The target is a globin domain-containing protein from Sphingomonas.

Target sequence: MHARQIEQIRDTFVHVLFDPERAAGVFYGRLFDLAPETRPLFKSDMDEQGRVLIRSLATIITGLSRFDAMVPTLTDLAIRHDGYGVRRDHYAIVGTAIIDMLEVVCPDDFDDSVRAAWIEAYGLIADTMIAAAYPPSPNADAITG

Starting minibinder sequence: SIATQRRLFQKLYRKVKKTADEKGNLTARQVLNIARARFLQVMGVDLSEEQALAFLEDSPDYAEVAA

The predicted pose of the binder on its target:
Amino acid sequence: MHARQIEQIRDTFVHVLFDPERAAGVFYGRLFDLAPETRPLFKSDMDEQGRVLIRSLATIITGLSRFDAMVPTLTDLAIRHDGYGVRRDHYAIVGTAIIDMLEVVCPDDFDDSVRAAWIEAYGLIADTMIAAAYPPSPNADAITG
Amino acid sequence: SIATQRRLFQKLYRKVKKTADEKGNLTARQVLNIARARFLQVMGVDLSEEQALAFLEDSPDYAEVAA
């Protein structure tokens, strides 16, 4: 990602930082509209789940300029989500819900350029988490290569 | 990174200040402390007032908060 895209993401994330409970509420409302089957995966206190979500996003947003250093954090997150029953196709739906939430909380700042930056950032995050949850055989290429 | 946290805190402070100016007359110190509370809630970073002031030192906002 370019430095300008990372700055666009951080600028728009300030709206989430300002009102994290609203951002979480919009996200879950949209997620459950798009994928009602995900509701049982969020078993307990939705306020706590919202705080965890927003803090995870904050961690990721601050680490975008050193994305390789974030891989252990994303690996832990992916393993926990796989243990909850999250599937590969849920990552695309979560991405849509995040983008839709940002449109609501950033109505004046969320143009096509900012949207593209968030889509690219989420693509990197999701690809990393999917690879961590469903790795290829770790030694197959070493044996043949 | 500290530099990234500093820039995010500066942006947060400005947004809290803008909202406060629209709704009422909050002091610069009250705005700082609201921003500190949000930063702790979202970032998990508990900035003291002194640390939060230090984050604003290279921002145009510093003079009014430090006064």
């Amino acid at each position: 990602m370019h430095a300008r895209q990372i700055e666009q993401i951080r600028d728009t994330f300030v709206h989430v930082l300002f009102d994290p409970e609203r951002a979480a509420g919009v996200f879950y409302g949209r997620l459950f509209d798009l994928a009602p089957e995900t509701r049982p995966l969020f078993k307990s206190d939705m306020d706590e789940q919202g705080r965890v979500l927003i803090r995870s996003l904050a961690t990721i947003i601050t680490g975008l300029s050193r994305f390789d250093a974030m891989v252990p954090t994303l690996t832990d997150l992916a393993i926990r989500h796989d243990g909850y029953g999250v599937r590969r196709d849920h990552y695309a739906i979560v991405g849509t819900a995040i983008i839709d939430m940002l449109e609501v909380v950033c109505p004046d700042d969320f143009d096509d350029s900012v949207r593209a930056a968030w889509i690219e950032a989420y693509g990197l995050i999701a690809d990393t988490m999917i690879a961590a949850a469903y790795p290829p055989s770790p030694n197959a290429d070493a044996i043949t290569g | 990174s500290i530099a990234t946290q500093r820039r995010l805190f500066q942006k947060l402070y400005r947004k809290v200040k803008k909202t406060a100016d629209e709704k009422g007359n909050l002091t610069a110190r009250q705005v700082l402390n609201i921003a500190r509370a949000r930063f702790l809630q979202v970032m998990g970073v508990d900035l003291s007032e002194e640390q939060a002031l230090a984050f604003l030192e290279d921002s145009p906002d510093y003079a009014e908060v430090a006064a």

Every structure and every change in binding here is a computed prediction, and none is a measurement.

## Leu12 to Met

The Leu12 to Met variant of the binder is predicted to lose a great deal of affinity. Leu12 sits on the binder's first helix, against the target's Leu17 and Phe18. With methionine there, no reliable bound structure emerges. Both side chains are hydrophobic, so shape or flexibility may be the issue. We keep the starting design as our parent sequence, the one each variant is built from and compared with.

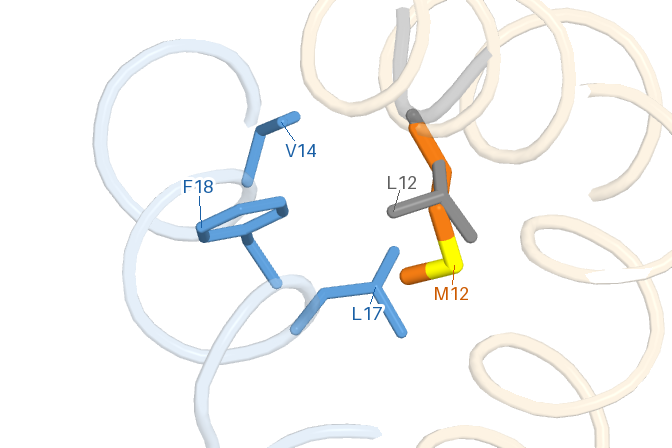
Leu12 to Met, overlaid on the parent's pose, with the old side chain in gray, the new one in orange, and target residues Val14, Leu17 and Phe18 in blue. Throughout, dashed lines are the polar contacts of just the one model drawn; the text follows the consensus of the predictions, so the two can differ.

## Arg38 to Val

When Arg38 to Val is introduced into the parent sequence, predicted binding is greatly weakened. From the binder's second helix, Arg38 makes a hydrogen bond to the backbone of the target's Phe18. A valine side chain cannot make that bond, which plausibly explains the loss, though the variant's placement is too uncertain to check. Arg38 stays.

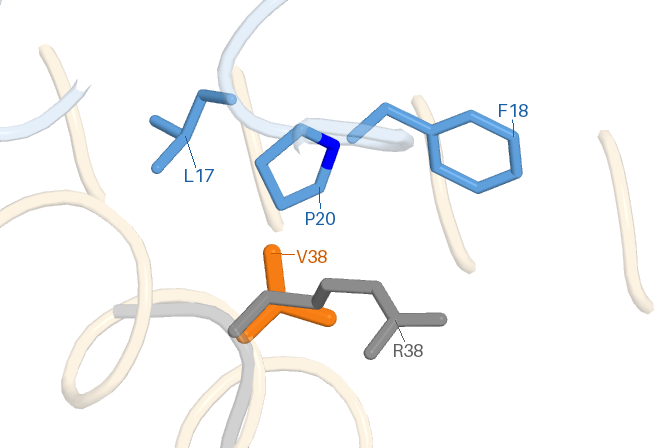
Arg38 to Val, overlaid on the parent's pose, with target residues Leu17, Phe18 and Pro20.

## Lys15 to Leu

When you put Lys15 to Leu into the binder, predicted affinity rises. On the first helix, Lys15 lies against the target's His15 and Phe18. Leucine keeps both contacts and adds the target's Val14, although the binder's Val42 loses touch with the target's Phe13. This largely nonpolar patch probably suits a compact hydrophobic side chain better than a charged one. The variant becomes our parent sequence.

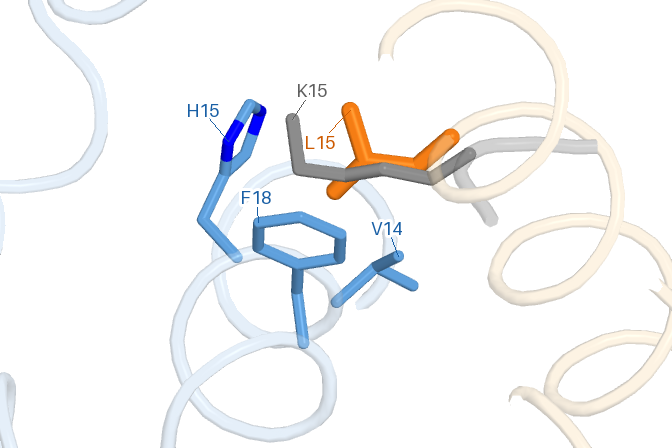
Lys15 to Leu, with target residues Val14, His15 and Phe18.

## Leu8 to Ala

Here's what Leu8 to Ala does to this binder: it sharply lowers predicted affinity. Leu8, also on the first helix, rests on the target's Arg10, whereas alanine only grazes the target's Val14 and Leu17. The binder's Thr4 also leaves the target's Thr62, and the binder's Lys11 loses a salt bridge to the target's Glu7. Alanine seems too small to support this end of the interface, so we set it aside.

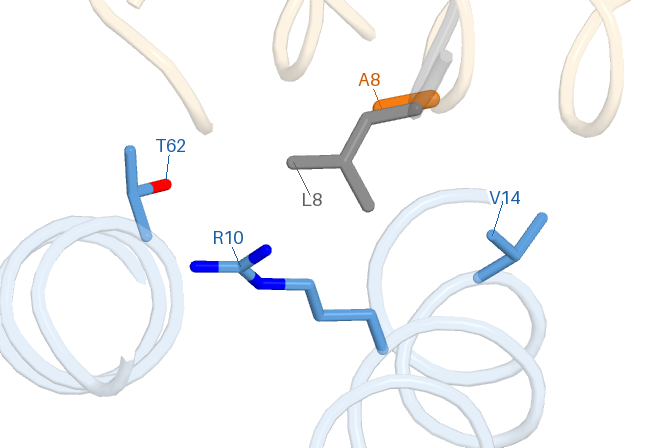
Leu8 to Ala, with target residues Arg10, Val14 and Thr62.

## Leu8 to Phe

Following Leu8 to Phe, computed affinity decreases steeply relative to the parent sequence. The ring retains the contact with the target's Arg10 and also reaches its Phe13, Val14, Leu17, Ile61 and Thr62. Meanwhile, the binder's Leu12 comes away from the target's Phe18. Perhaps the bulk disturbs how the helix sits; touching more of the target need not mean fitting it better. The swap is dropped.

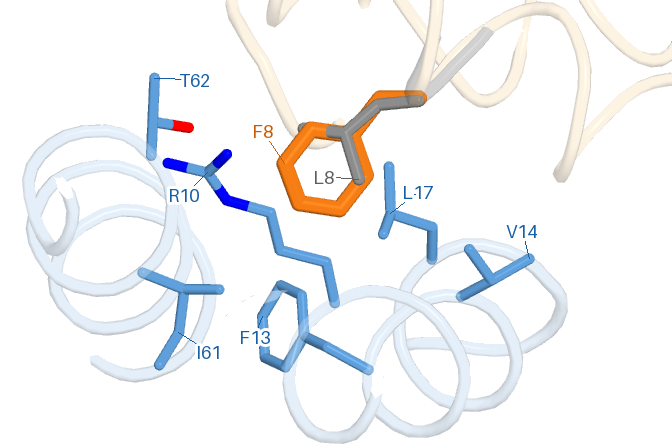
Leu8 to Phe, with target residues Arg10, Phe13, Val14, Leu17, Ile61 and Thr62.

## Thr4 to Gln

The Thr4 to Gln variant is predicted to bind far less tightly than the parent sequence. Near the start of the first helix, Thr4 leans on the target's Thr62. Glutamine trades that for a hydrogen bond to the target's Arg10. Other contacts appear too, including a salt bridge from the binder's Arg7 to the target's Glu7, so the contacts don't readily explain a loss this large. We keep Thr4.

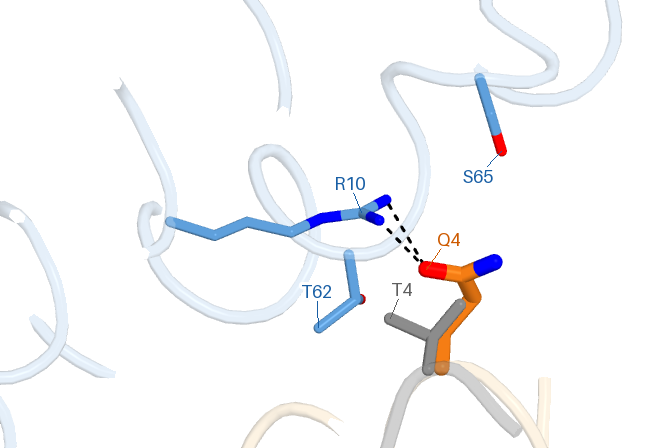
Thr4 to Gln, with target residues Arg10, Thr62 and Ser65.

## Leu12 to Ala with Arg38 to Lys

The variant combining Leu12 to Ala and Arg38 to Lys loses much of its predicted affinity, and it has no dependable bound structure. Alanine offers less surface to the target's Leu17 and Phe18. Lysine keeps the positive charge but may not reproduce arginine's hydrogen bond to the target backbone. Either swap could be responsible, and neither is carried forward.

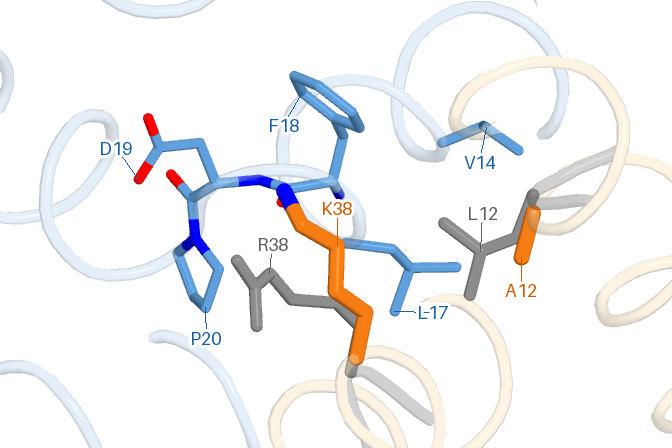
Leu12 to Ala and Arg38 to Lys, overlaid on the parent's pose, with target residues Val14, Leu17, Phe18, Asp19 and Pro20.

## Leu12 to Ile with Arg38 to Tyr

When Leu12 to Ile and Arg38 to Tyr enter the parent sequence together, modelled binding is severely weakened. Isoleucine touches the target's Val14 in place of Leu17 and Phe18. Tyrosine lies against those two residues, but without arginine's backbone hydrogen bond. The whole binder shifts, and its Leu8 parts from the target's Arg10. We can't separate the effects of the two swaps, and we discard both.

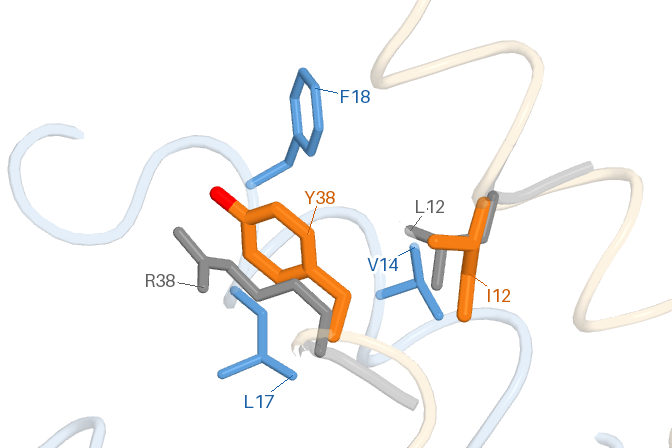
Leu12 to Ile and Arg38 to Tyr, with the parent overlaid on the new pose, beside target residues Val14, Leu17 and Phe18.

## Asp21 to Glu

When you put Asp21 to Glu into the binder, predicted affinity holds about level. Neither side chain makes a lasting contact with the target from this position on the first helix. The charge is also the same, so the extra carbon probably has little to act on. The parent sequence keeps Asp21.

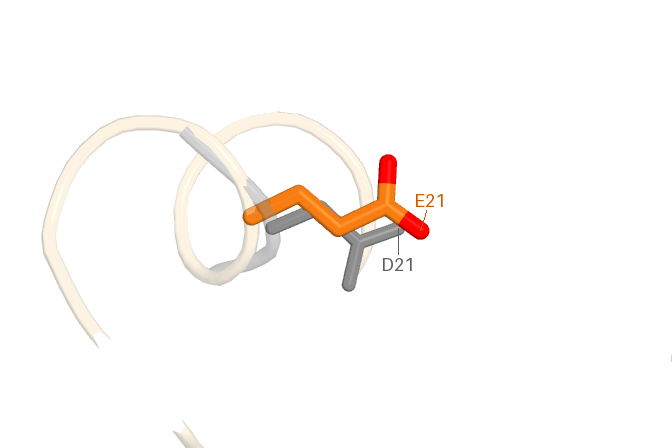
Asp21 to Glu, with no target residue near enough to be drawn.

## Leu15 to Phe

Here's what Leu15 to Phe does: it lowers predicted affinity. Phenylalanine meets the same target residues as leucine, namely Val14, His15 and Phe18, so the contacts alone don't tell us why. A flat, rigid ring may simply fit this patch less comfortably. We stay with leucine.

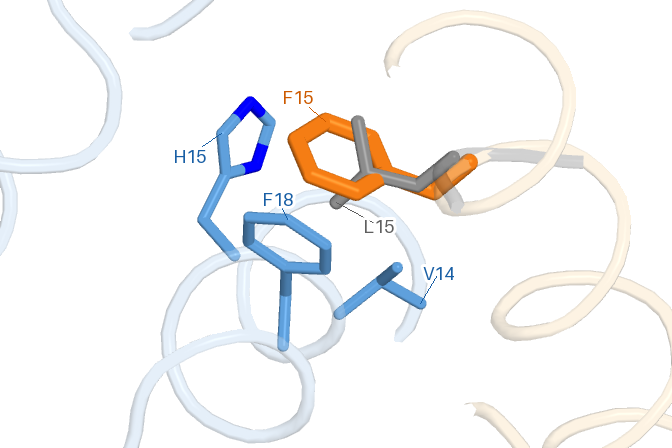
Leu15 to Phe, with target residues Val14, His15 and Phe18.

## Leu8 to Tyr

Following Leu8 to Tyr, expected affinity drops far below that of the parent sequence. Leucine rests on the target's Arg10, but the tyrosine variant cannot be placed with confidence. Taken with the phenylalanine result, this suggests that an aromatic ring is too bulky at binder position 8. The parent sequence is unchanged.

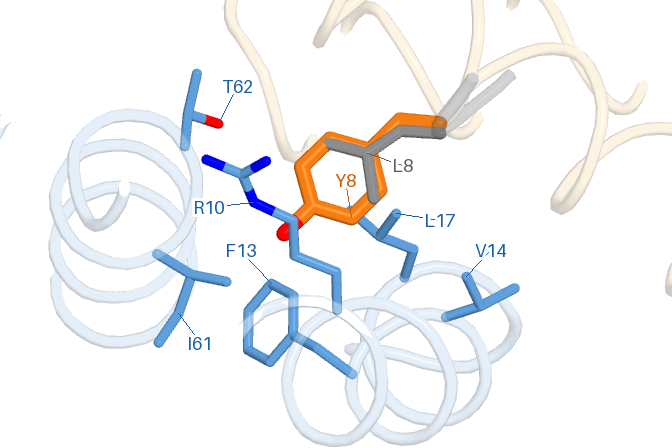
Leu8 to Tyr, with target residues Arg10, Phe13, Val14, Leu17, Ile61 and Thr62.

## Val16 to Leu

The Val16 to Leu variant is predicted to bind more tightly than the parent sequence. Both side chains reach from the first helix to the target's Phe18, and the longer leucine may meet that ring more snugly. Elsewhere, the binder's Val42 regains the target's Phe13, while the binder's Leu12 gives up its own contact with the Phe18 ring. We carry Leu16 forward alongside Leu15.

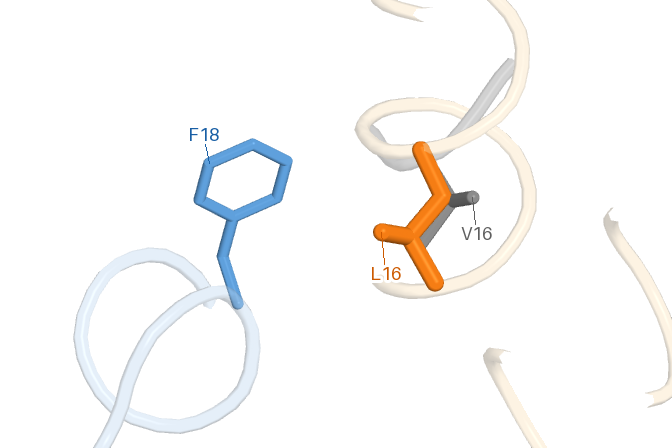
Val16 to Leu, with target residue Phe18.

## Leu15 to Tyr

The Leu15 to Tyr variant suffers a large loss of predicted affinity. Tyrosine still touches the target's His15 and Phe18, but it lacks leucine's contact with the target's Val14. Both rings have now fared worse than leucine here, and tyrosine's polar hydroxyl may add a further cost beside nonpolar neighbours. Leu15 remains.

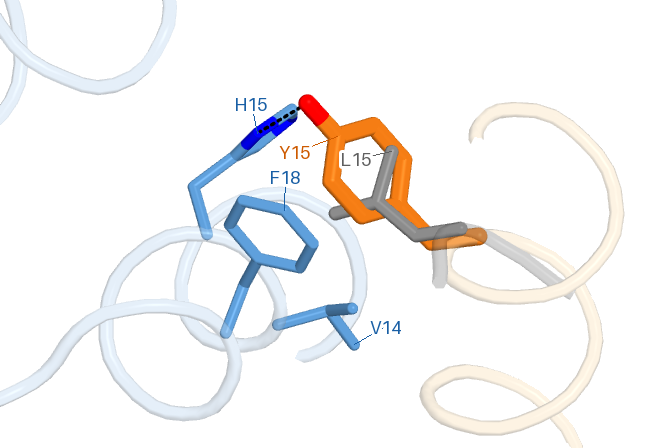
Leu15 to Tyr, with target residues Val14, His15 and Phe18.

## Leu12 to Val

When Leu12 to Val is introduced into the parent sequence, predicted binding is essentially unchanged. Valine preserves the contact with the target's Leu17, which the binder's Leu8 now touches as well. A smaller branched side chain seems sufficient in this setting, perhaps because the binder's Leu15 and Leu16 already cover the target's Phe18. With no clear gain, we keep Leu12.

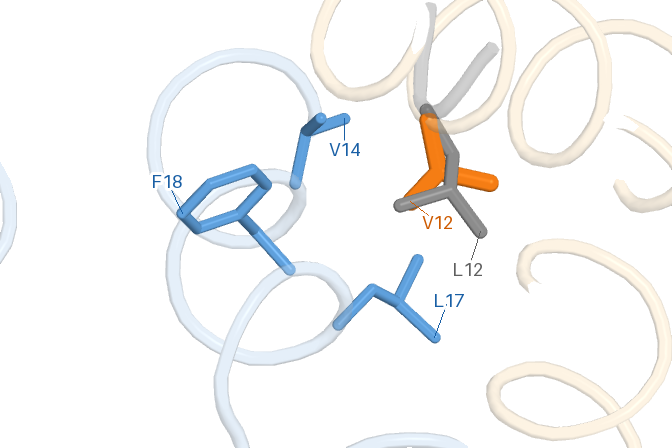
Leu12 to Val, with target residues Val14, Leu17 and Phe18.

## Leu8 to Gln

When you put Leu8 to Gln into the binder, computed affinity rises. Where leucine simply rests on the target's Arg10, glutamine hydrogen-bonds to that residue's backbone and lies against the target's Val14. It likely works by offering a polar tip on a side chain of moderate size.

The neighbours adjust too. The binder's Lys11 exchanges a salt bridge with the target's Glu7 for one with its Asp109, and the binder's Leu12 regains the target's Phe18. The binder's Thr4 and Leu15 let go of the target's Thr62 and Val14, respectively. Gln8 joins the parent sequence.

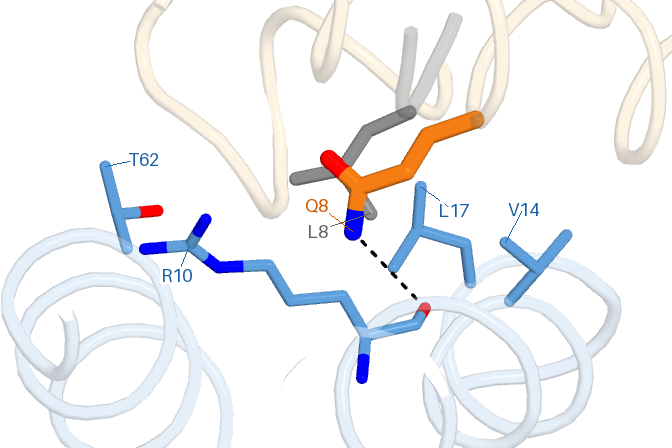
Leu8 to Gln, with target residues Arg10, Val14, Leu17 and Thr62.

## Phe39 to Tyr with Val42 to Phe

Here's what Phe39 to Tyr and Val42 to Phe do together: they raise predicted affinity. Both sit on the binder's second helix. Position 39 touches the target's Leu17 before and after. At position 42, phenylalanine keeps the target's Leu17, Pro20 and Ile54, loses its Phe13, and adds its Arg51 and Arg55, whose long side chains can lie against a ring.

The binder's Arg38 also gains a hydrogen bond to the backbone of the target's Leu17, and the binder's Met43 reaches the target's Ala58. A hydrogen bond between the binder's Gln41 and the target's Glu21 disappears. Neither swap is tested alone, so we credit the pair and keep both.

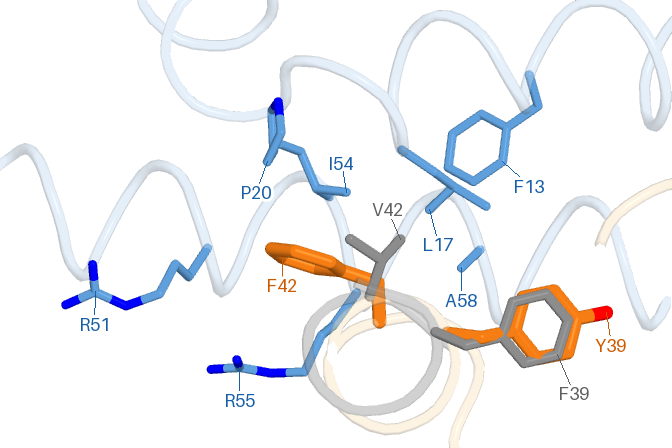
Phe39 to Tyr and Val42 to Phe, with target residues Phe13, Leu17, Pro20, Arg51, Ile54, Arg55 and Ala58.

## Leu12 to Trp

Following Leu12 to Trp, predicted affinity decreases sharply from that of the parent sequence. Leu12 is by now nestled among the target's Val14, Leu17 and Phe18. Tryptophan is probably too large for that space, though the variant gives no trustworthy bound structure to inspect. We retain leucine.

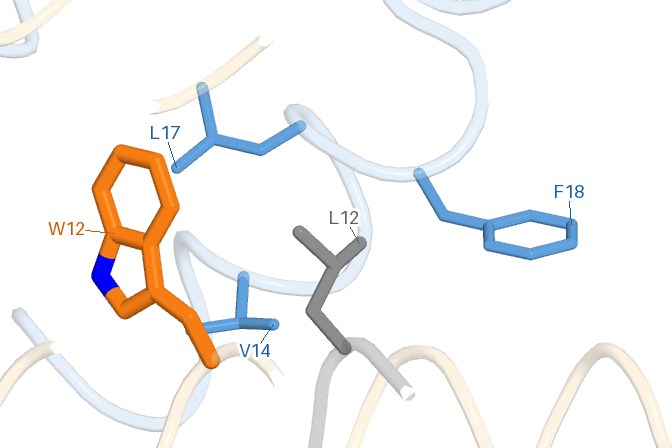
Leu12 to Trp, with target residues Val14, Leu17 and Phe18.

## What this target wants

The best design of the series carries Leu8 to Gln, Lys15 to Leu, Val16 to Leu, Phe39 to Tyr and Val42 to Phe. It is predicted to bind far better than the starting design, and its interface is modelled with confidence.

Final sequence: SIATQRRQFQKLYRLLKKTADEKGNLTARQVLNIARARYLQFMGVDLSEEQALAFLEDSPDYAEVAA

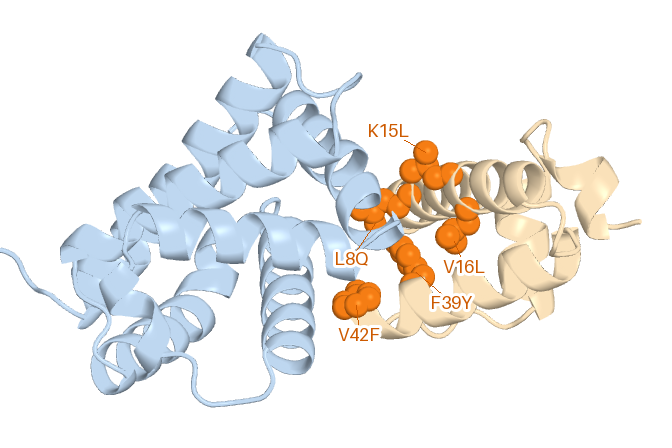
The whole final complex, with the target in pale blue, the binder in pale orange, and the side chains that differ from the start as orange spheres.

So what should you take away? The predictions favor a binder that covers the target's Val14, Leu17 and Phe18 with branched, nonpolar side chains. That means leucine at binder positions 12, 15 and 16, with valine tolerated at 12 in the one setting tried.

Toward the start of that helix, they favor polar residues. The binder's Gln8 hydrogen-bonds to the backbone of the target's Arg10. In the final model, the binder's Thr4 and Arg7 engage the target's Glu7, and the binder's Lys11 forms salt bridges with the target's Asp11 and Asp109.

On the binder's second helix, they favor Arg38, which bonds to the target backbone at Leu17 and Phe18. They also favor Tyr39 and Phe42 as a pair, covering the target's surface from Leu17 across to Arg51, Ile54 and Arg55.

As for what to avoid in the binder, the predictions go against aromatic rings at positions 8 and 15, methionine or tryptophan at 12, alanine at 8, glutamine at 4 and valine at 38. Along the first helix especially, they favor a side chain that fits its space over one that simply touches more of the target.